The target is a DUF4279 domain-containing protein from Pseudomonadota: MTTTGEVYFAMYGDNFEPDEVTAYIGLTATEIFRKGPRSPDAPLRRNSCWSVSNGKIESDLIDVYEMSEALVTRLAPFAAKIVEAKQKFDLRCVFQTVLWIDQDEEAPMPAIGFGLPVIDFIHIVGATIDIDTYRN

The starting binder is a nanobody: QVQLVESGGGLVQAGGSLRLSCAASGFLSPFAITYWYRQAPGKEREWVAAIENFLGETEYADSVKGRFTISRDNAKNTVYLQMNSLKPEDTAVYYCYVDSSDEYWGQGTQVTVSA

In silico complex, binder last:
Amino acid sequence: MTTTGEVYFAMYGDNFEPDEVTAYIGLTATEIFRKGPRSPDAPLRRNSCWSVSNGKIESDLIDVYEMSEALVTRLAPFAAKIVEAKQKFDLRCVFQTVLWIDQDEEAPMPAIGFGLPVIDFIHIVGATIDIDTYRN
Amino acid sequence: QVQLVESGGGLVQAGGSLRLSCAASGFLSPFAITYWYRQAPGKEREWVAAIENFLGETEYADSVKGRFTISRDNAKNTVYLQMNSLKPEDTAVYYCYVDSSDEYWGQGTQVTVSA
Repeated sequence: MTTTGEVYFAMYGDNFEPDEVTAYIGLTATEIFRKGPRSPDAPLRRNSCWSVSNGKIESDLIDVYEMSEALVTRLAPFAAKIVEAKQKFDLRCVFQTVLWIDQDEEAPMPAIGFGLPVIDFIHIVGATIDIDTYRN
Repeated sequence: QVQLVESGGGLVQAGGSLRLSCAASGFLSPFAITYWYRQAPGKEREWVAAIENFLGETEYADSVKGRFTISRDNAKNTVYLQMNSLKPEDTAVYYCYVDSSDEYWGQGTQVTVSA
């Protein structure tokens, strides 16, 4: 088993269409969730979500500094549009890290942290930070 | 492919407590929402409680507020439903449902509350 990590930037709210966020910002989402049911008799999702990720990385050398910087390098040119979209569509922003950590006692632990460019982006767009860890 | 396994159901006297578990196997989106539903014999399936993965925000049906608590243990990839002050009306099969990149249902666990 190997450690797996993923870093996301997401915007969510309960009264917007994610495709309108894509059009406004000019950046295509990696994953979209829409308010309401996905099938008959399914529960109603209370909010919609627009998210971008560079995907999952499976490695003994997981480094959140590098993963978050790579994502922010992609997102930074859109920061002004993200701030505008947040206000226009009444959204909340989150910068999310998810780690499925190898339980092998000899496996290296991931390096977890954020450099100044990442911190600056998070502050500019008004995002919270959330880090989820799972035993893999 | 994600599989959901419910456990913790059983027979209990009115006023008693049970804790249900919904264990997920596989990767769920951090933006997934886990719901508990229940279905009593001859009735429609009804929503009971929900929890959002990343914020941990919870919501409850009026019929269970103050008696039931939903919670999540990320390390075990498991969602719990603590059911206190149980009533015969809570008798049902309880289902776990996860709205992630796809939707997943568990097979259900029976809860029976005797008078």

Residues are numbered sequentially along each chain, not by an antibody scheme. All structures and outcomes here are computed, so every statement about binding is a prediction from a modelled interface, not a measurement.

The site has two parts. Target strands present Tyr8, Ala10, Tyr12, Phe33, Val94 and Gln96, a largely aromatic and nonpolar surface that meets the binder's CDR1 and CDR2. Beside it, a target loop running from Arg38 to Asn47 carries three arginines and meets all three CDRs. The binder's framework also reaches the target's Tyr134 and Arg135. Each design applies two swaps to the current lead, initially the starting binder.

## Design 1: P30F and S101T

Binder Pro30, in CDR1, rests against target Tyr8, Gln96 and Val98, while Ser101, in CDR3, hydrogen-bonds to target Glu31. With P30F and S101T, the predicted association improves, and both swaps are carried forward.

Phe30 lies against target Tyr8, Ala10 and Gln96, and the neighbouring Phe31 trades Ala10 for Tyr12, Arg45 and Asn47. Thr101 keeps the Glu31 bond and adds a backbone hydrogen bond to target Arg38. The larger ring plausibly covers the strands better, though either swap could contribute.

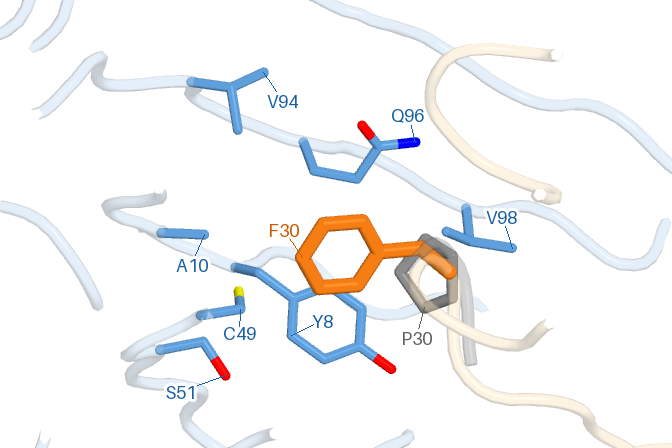
P30F is shown with the old side chain gray, the new one orange, and target residues including Tyr8, Ala10 and Gln96 blue. Each close-up shows one of several predicted models, with close polar atoms joined by dashes; only those that persist from model to model count as bonds in the text.

## Design 2: N53H and E57D

In CDR2, binder Asn53 grazes target Tyr134, and Glu57 forms a salt bridge with target Arg46. Predicted affinity after N53H and E57D rises above that of the current lead, which this design replaces.

Neither new residue keeps a steady target contact, although binder Leu55 now reaches target Asn47. The contacts do not readily explain the gain.

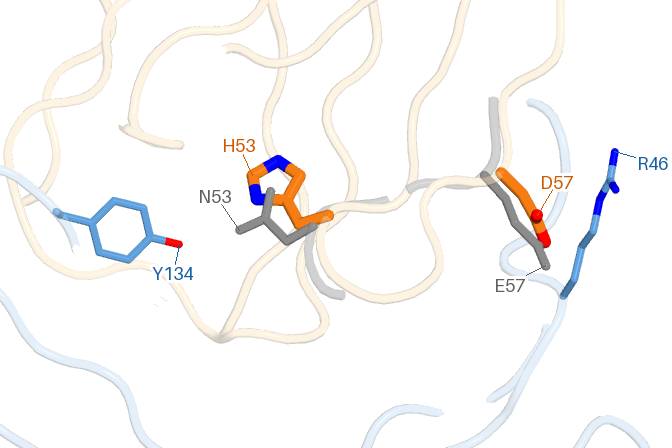
N53H and E57D are shown with target Arg46 and Tyr134.

## Design 3: F27L and E59Y

Binder Phe27, in CDR1, sits against target Thr4, Lys56 and Trp100; Glu59, in CDR2, pairs with target Arg46. One would expect the F27L and E59Y variant to bind more weakly than the current lead, and it is set aside.

Leu27 keeps the same partners, while Tyr59 leans on target Pro43 and Arg46 without a salt bridge. Losing that charge pair may be the cost, as may the smaller side chain at 27.

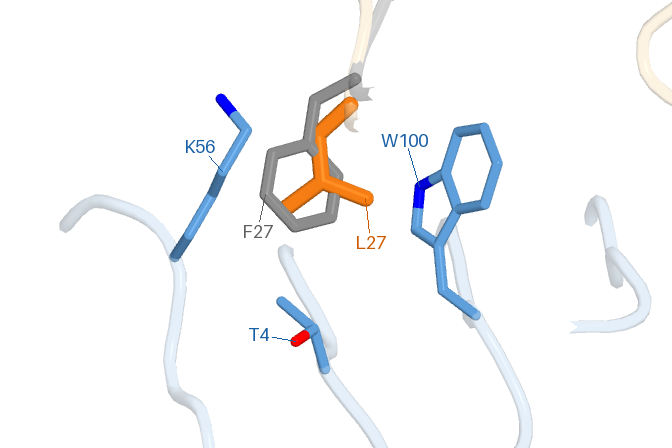
F27L is shown with target Thr4, Lys56 and Trp100.

## Design 4: F31V and Y97N

Binder Phe31 nestles among target Tyr12, Phe33, Asn47, Ser48 and Cys49, with a backbone hydrogen bond to Arg45. Tyr97, in CDR3, only brushes target Arg38. With F31V and Y97N, the modelled hold on the target is far looser, and the lead stands.

The binder finds no reliable placement. Valine probably cannot fill the space the Phe31 ring occupies, although losing Tyr97 could also unsettle CDR3.

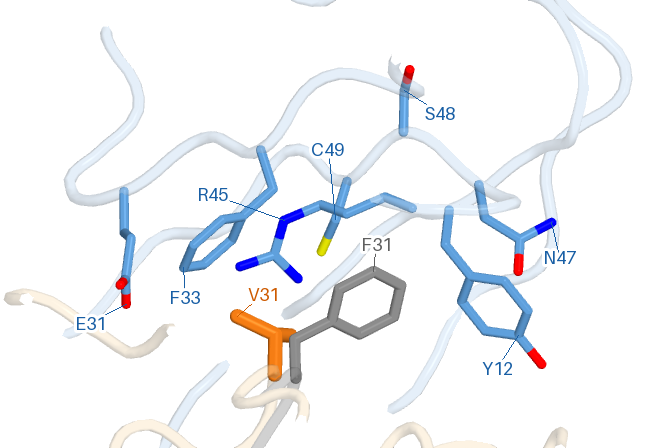
F31V is shown with target Tyr12, Phe33, Asn47 and Cys49.

## Design 5: S100L and T101K

Binder Ser100 and Thr101 both make backbone hydrogen bonds with target Arg38, and Thr101 also bonds to target Glu31. S100L and T101K are predicted to be very harmful to binding, and neither is kept.

No dependable complex emerges. Lysine could in principle pair with Glu31, but the larger side chains may disturb the close approach of CDR3 to Arg38.

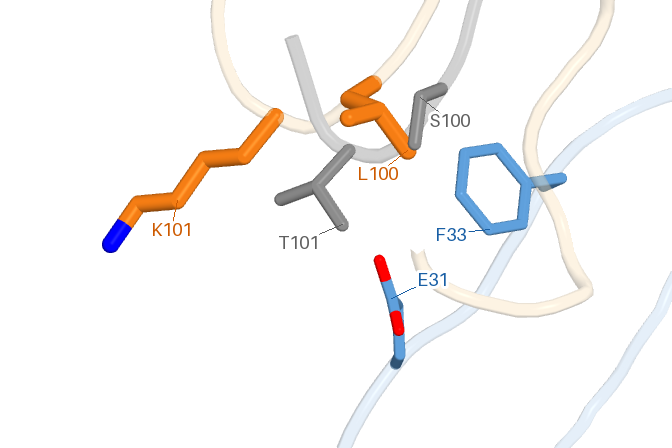
S100L and T101K are shown with target Glu31 and Phe33.

## Design 6: F54A and S100A

Binder Phe54, in CDR2, covers target Tyr12, Val94 and Asp130, while Ser100 makes its backbone bond with target Arg38. With F54A and S100A, the computed association deteriorates sharply, leaving the lead unchanged.

The binder's position becomes uncertain. Removing the ring probably uncovers a nonpolar patch, and the serine hydroxyl may also help shape CDR3.

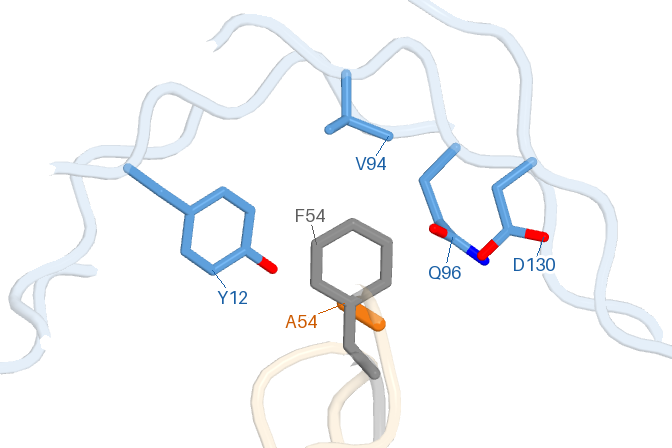
F54A is shown with target Tyr12, Val94 and Asp130.

## Design 7: F54W and S100Y

The same binder residues, Phe54 on the target's strands and Ser100 beside its Arg38, now become larger. Predicted affinity after F54W and S100Y falls far below that of the current lead, and the pair is dropped.

Again the model cannot place the binder convincingly. Both positions may need a close fit, but because Ser100 changes here and in design 6, neither design isolates Phe54.

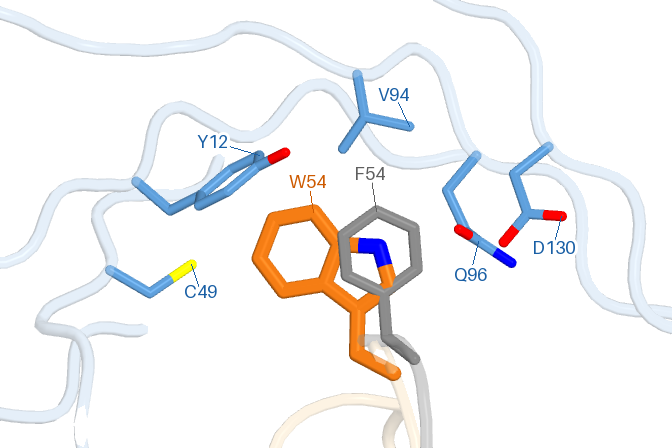
F54W is shown with target Tyr12, Val94 and Asp130.

## Design 8: F31V and L55V

Binder Phe31 and the CDR2 residue Leu55 share two target partners, Tyr12 and Asn47. One would expect the F31V and L55V variant to bind far more weakly, so the lead is retained.

No credible binding arrangement results. F31V has now fared badly alongside two different swaps, which points to the lost ring, although the shorter Val55 may add to the damage.

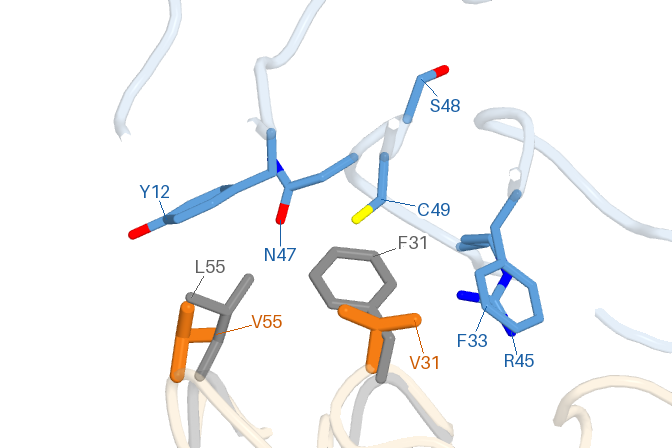
F31V and L55V are shown with target Tyr12, Phe33 and Asn47.

## Design 9: D99S and D102W

In CDR3, binder Asp99 forms salt bridges with target Arg38 and Arg45, plus a backbone hydrogen bond to Arg45. Asp102 lies at the fringe of Arg38. Judged against the current lead, the predicted hold with D99S and D102W is much looser, and the design is discarded.

The complex is left poorly defined. Removing two negative charges beside an arginine-rich loop is a likely cause, with tryptophan's bulk another possibility.

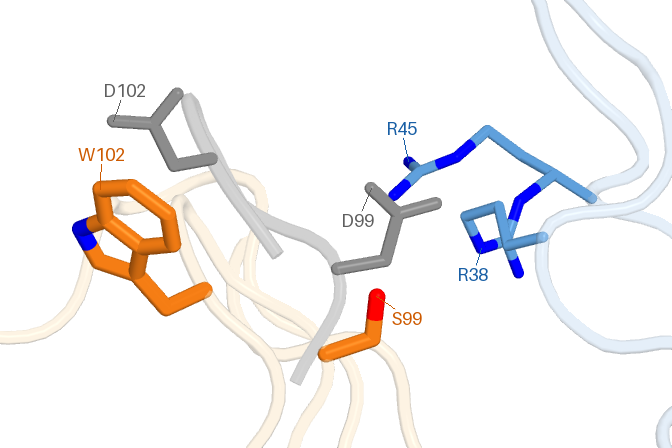
D99S and D102W are shown with target Arg38 and Arg45.

## Design 10: F30P and T101R

Binder Phe30 contacts target Tyr8, Ala10 and Gln96, and Thr101 bonds to target Glu31 and Arg38. F30P and T101R are computed to harm binding severely, and the lead stays.

Pro30 returns to its original partners, and binder Phe31 loses target Asn47 while regaining Ala10. Arg101 forms salt bridges with target Glu6 and Glu31 and a hydrogen bond to Tyr8, but gives up the backbone bond with Arg38. The new charge pairs apparently cannot offset the changes in both loops.

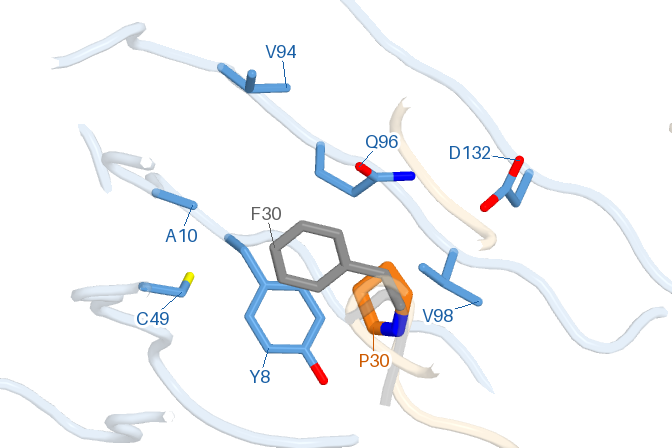
F30P is shown with target Tyr8, Ala10, Gln96 and Val98.

## Design 11: I33V and E52D

Binder Ile33, in CDR1, touches target Arg45, while Glu52, in CDR2, skims target Arg46. With I33V and E52D, the modelled association strengthens, and this design becomes the current lead.

Val33 contacts target Leu44 as well as Arg45, and Asp52 lightly touches Leu44. Binder Ala50 also meets Leu44, Tyr35 moves its hydrogen bond from the backbone of target Pro43 to that of Leu44, and framework Trp47 bonds to the backbone of target Asp41. The shorter side chains may let the target loop settle closer.

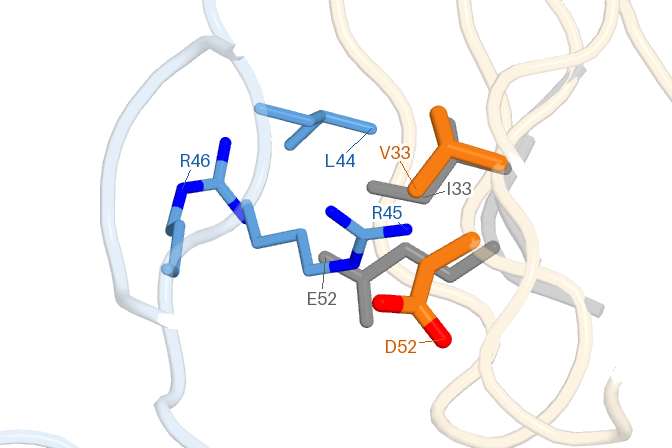
I33V and E52D are shown with target Leu44, Arg45 and Arg46.

## Design 12: A32L and S100L

Binder Ala32, in CDR1, makes marginal contact with target Arg45, and Ser100 holds its backbone bond with target Arg38. Predicted affinity after A32L and S100L is greatly diminished, so neither swap is adopted.

No trustworthy pose is found. Leucine may crowd either position. Every replacement of Ser100, even alanine, has accompanied a large loss, suggesting a need for serine itself, though another swap was always present.

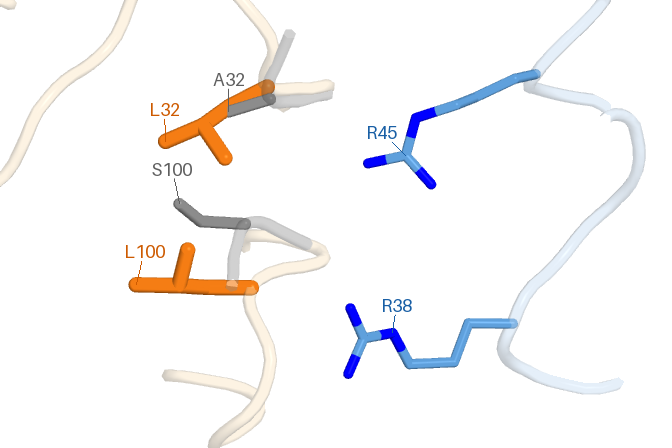
A32L and S100L are shown near target Arg38 and Arg45, with the variant overlaid on the earlier design's pose.

## Design 13: Y35V and T101S

Binder Tyr35, in CDR1, lies against target Ala42 and Pro43 and bonds to the Leu44 backbone. Thr101 bonds to target Glu31 and Arg38. One would expect the Y35V and T101S variant to bind more tightly, and it takes over as the lead.

Val35 only grazes target Ala42, but binder Ala50 gains contact with Pro43, perhaps because the loop has more room. Ser101 preserves both hydrogen bonds, so threonine's methyl group appears dispensable.

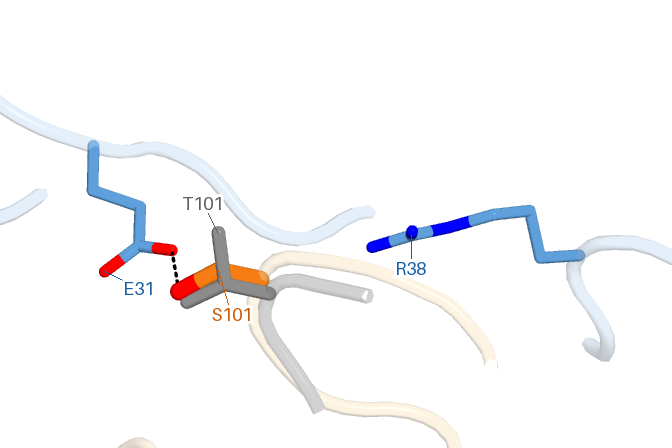
T101S is shown with target Glu31 and Arg38.

## Design 14: F30P and V35Y

Binder Phe30 rests on target Tyr8, Ala10 and Gln96, while Val35 just reaches target Ala42. With F30P and V35Y, both restoring starting residues, the predicted hold is looser, and the lead is unchanged.

Tyr35 recovers its loop contacts. Pro30, however, trades target Ala10 for Val98, and binder Phe31 shifts toward Ala10, losing Tyr12, Arg45 and Asn47. This mirrors design 1 and suggests that Phe30 helps seat its neighbour.

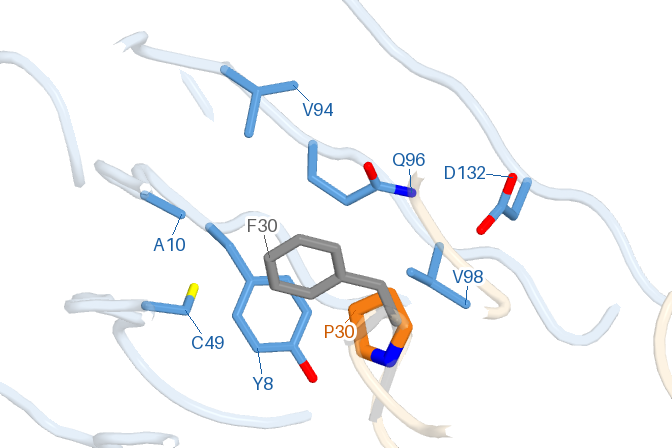
F30P is shown with target Tyr8, Ala10, Gln96 and Val98.

## Design 15: D52K and D102L

Binder Asp52 sits at the edge of target Leu44 and Arg45, and Asp102 at the edge of Arg38. D52K and D102L are predicted to be strongly detrimental to binding and are rejected.

The binder no longer adopts a convincing position. Although both aspartates touch the target only lightly, removing their charges and adding a positive one probably makes approach to the arginine-rich loop less favourable.

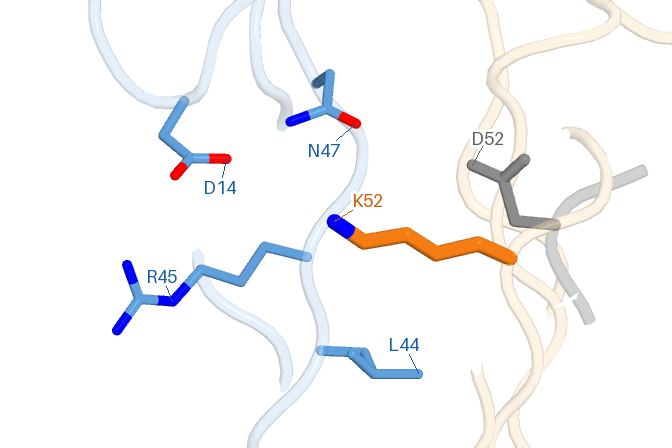
D52K is shown with target Asp14, Leu44, Arg45 and Asn47.

## Design 16: A50W and D99E

Binder Ala50, in CDR2, meets target Pro43 and Leu44, while Asp99 bridges target Arg38 and Arg45. With A50W and D99E, the computed association weakens, and the lead remains.

Trp50 touches target Pro43 and Arg46 but not Leu44, and Glu99 keeps only the Arg45 salt bridge. Binder Val33, Leu55 and Asp57 also lose contacts with the loop. Tryptophan may displace that loop, and glutamate may be too long to engage both arginines.

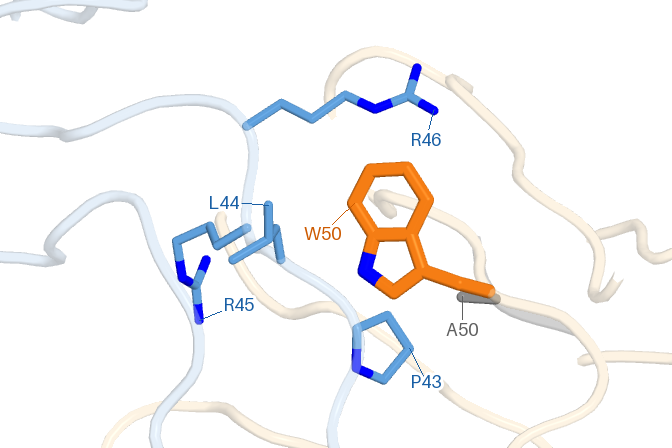
A50W is shown with target Pro43, Leu44, Arg45 and Arg46.

## Design 17: F30A and F54S

Binder Phe30 covers target Tyr8, Ala10 and Gln96, and Phe54 covers target Tyr12, Val94 and Asp130. Predicted affinity after F30A and F54S drops steeply, and the design is not pursued.

Ala30 retains only Tyr8, and Ser54 scarcely reaches Tyr12. Binder Phe31 slides toward target Tyr8, Ala10 and Ser51, away from Arg45 and Asn47. Losing both rings probably leaves too little nonpolar surface against the strands.

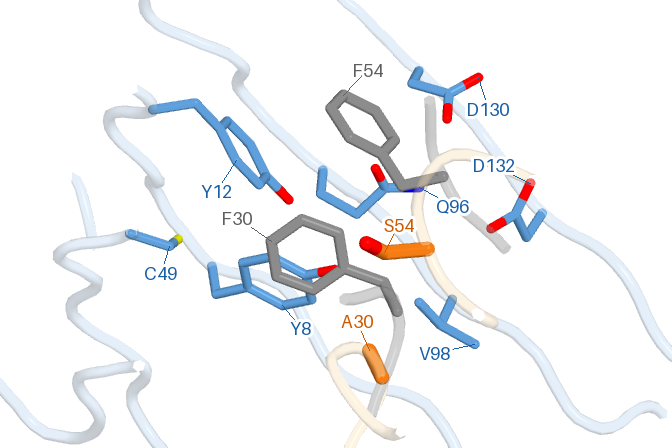
F30A and F54S are shown with target Tyr8, Tyr12, Gln96 and Asp130.

## Design 18: L28Y and T58P

Binder Leu28, in CDR1, brushes target Trp100, and Thr58, in CDR2, brushes target Arg46. One would expect the L28Y and T58P variant to bind much more weakly than the current lead, which is kept.

Tyr28 remains peripheral, and Pro58 has no stable target partner. Binder Ala50 and Glu59 lose target Leu44, and Leu55 loses Tyr12. These losses flank position 58, suggesting that proline distorts the backbone, though L28Y cannot be excluded.

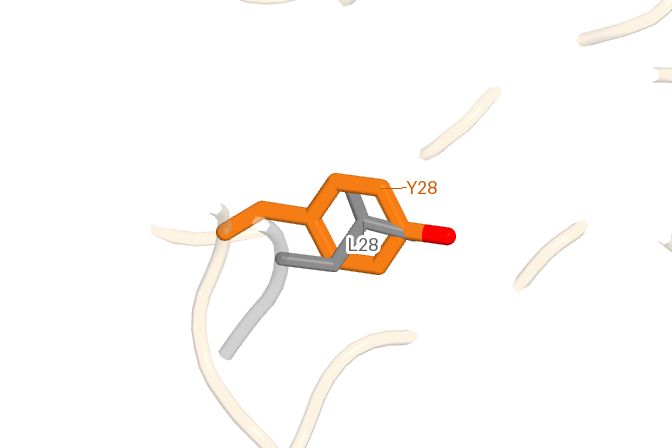
L28Y is shown with no target residue close enough to be drawn.

## What the target wants

The best design overall is design 13, predicted to bind far better than the starting binder, with a confidently modelled interface. It carries P30F, I33V, Y35V, E52D, N53H and E57D.

Its sequence is: QVQLVESGGGLVQAGGSLRLSCAASGFLSFFAVTVWYRQAPGKEREWVAAIDHFLGDTEYADSVKGRFTISRDNAKNTVYLQMNSLKPEDTAVYYCYVDSSDEYWGQGTQVTVSA

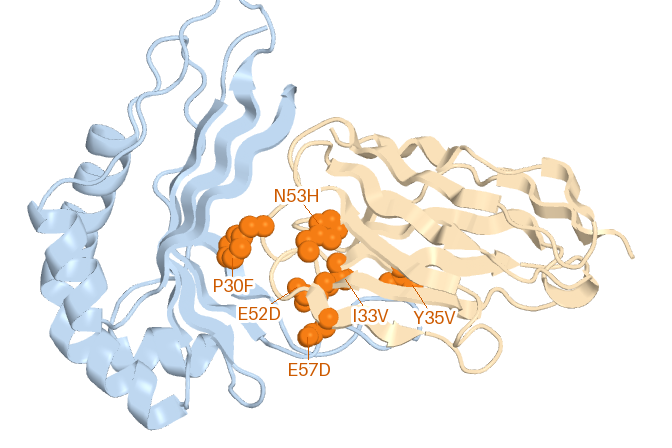
The final complex is shown with the target pale blue, the binder pale orange, and side chains that differ from the start as orange spheres.

Because the swaps came in pairs, individual preferences remain inferences. Against the target's strands, the predictions favour phenylalanine at binder positions 30, 31 and 54, with Phe27 and Leu55 retained alongside. Against target Pro43 and Leu44, they favour compact nonpolar residues: Val33, Val35 and Ala50.

The target's arginines call for acidic partners. Binder Asp99 bridges Arg38 and Arg45, while Glu59 and, in the final model, Asp57 pair with Arg46; Asp52 and Asp102 lie nearby. In CDR3, the predictions favour serine at 100 and serine or threonine at 101, preserving hydrogen bonds with target Arg38 and Glu31.

They disfavour shrinking the central aromatic residues, adding bulk beside the target loop, removing negative charge near its arginines, placing long basic side chains at 101, and introducing proline at 58.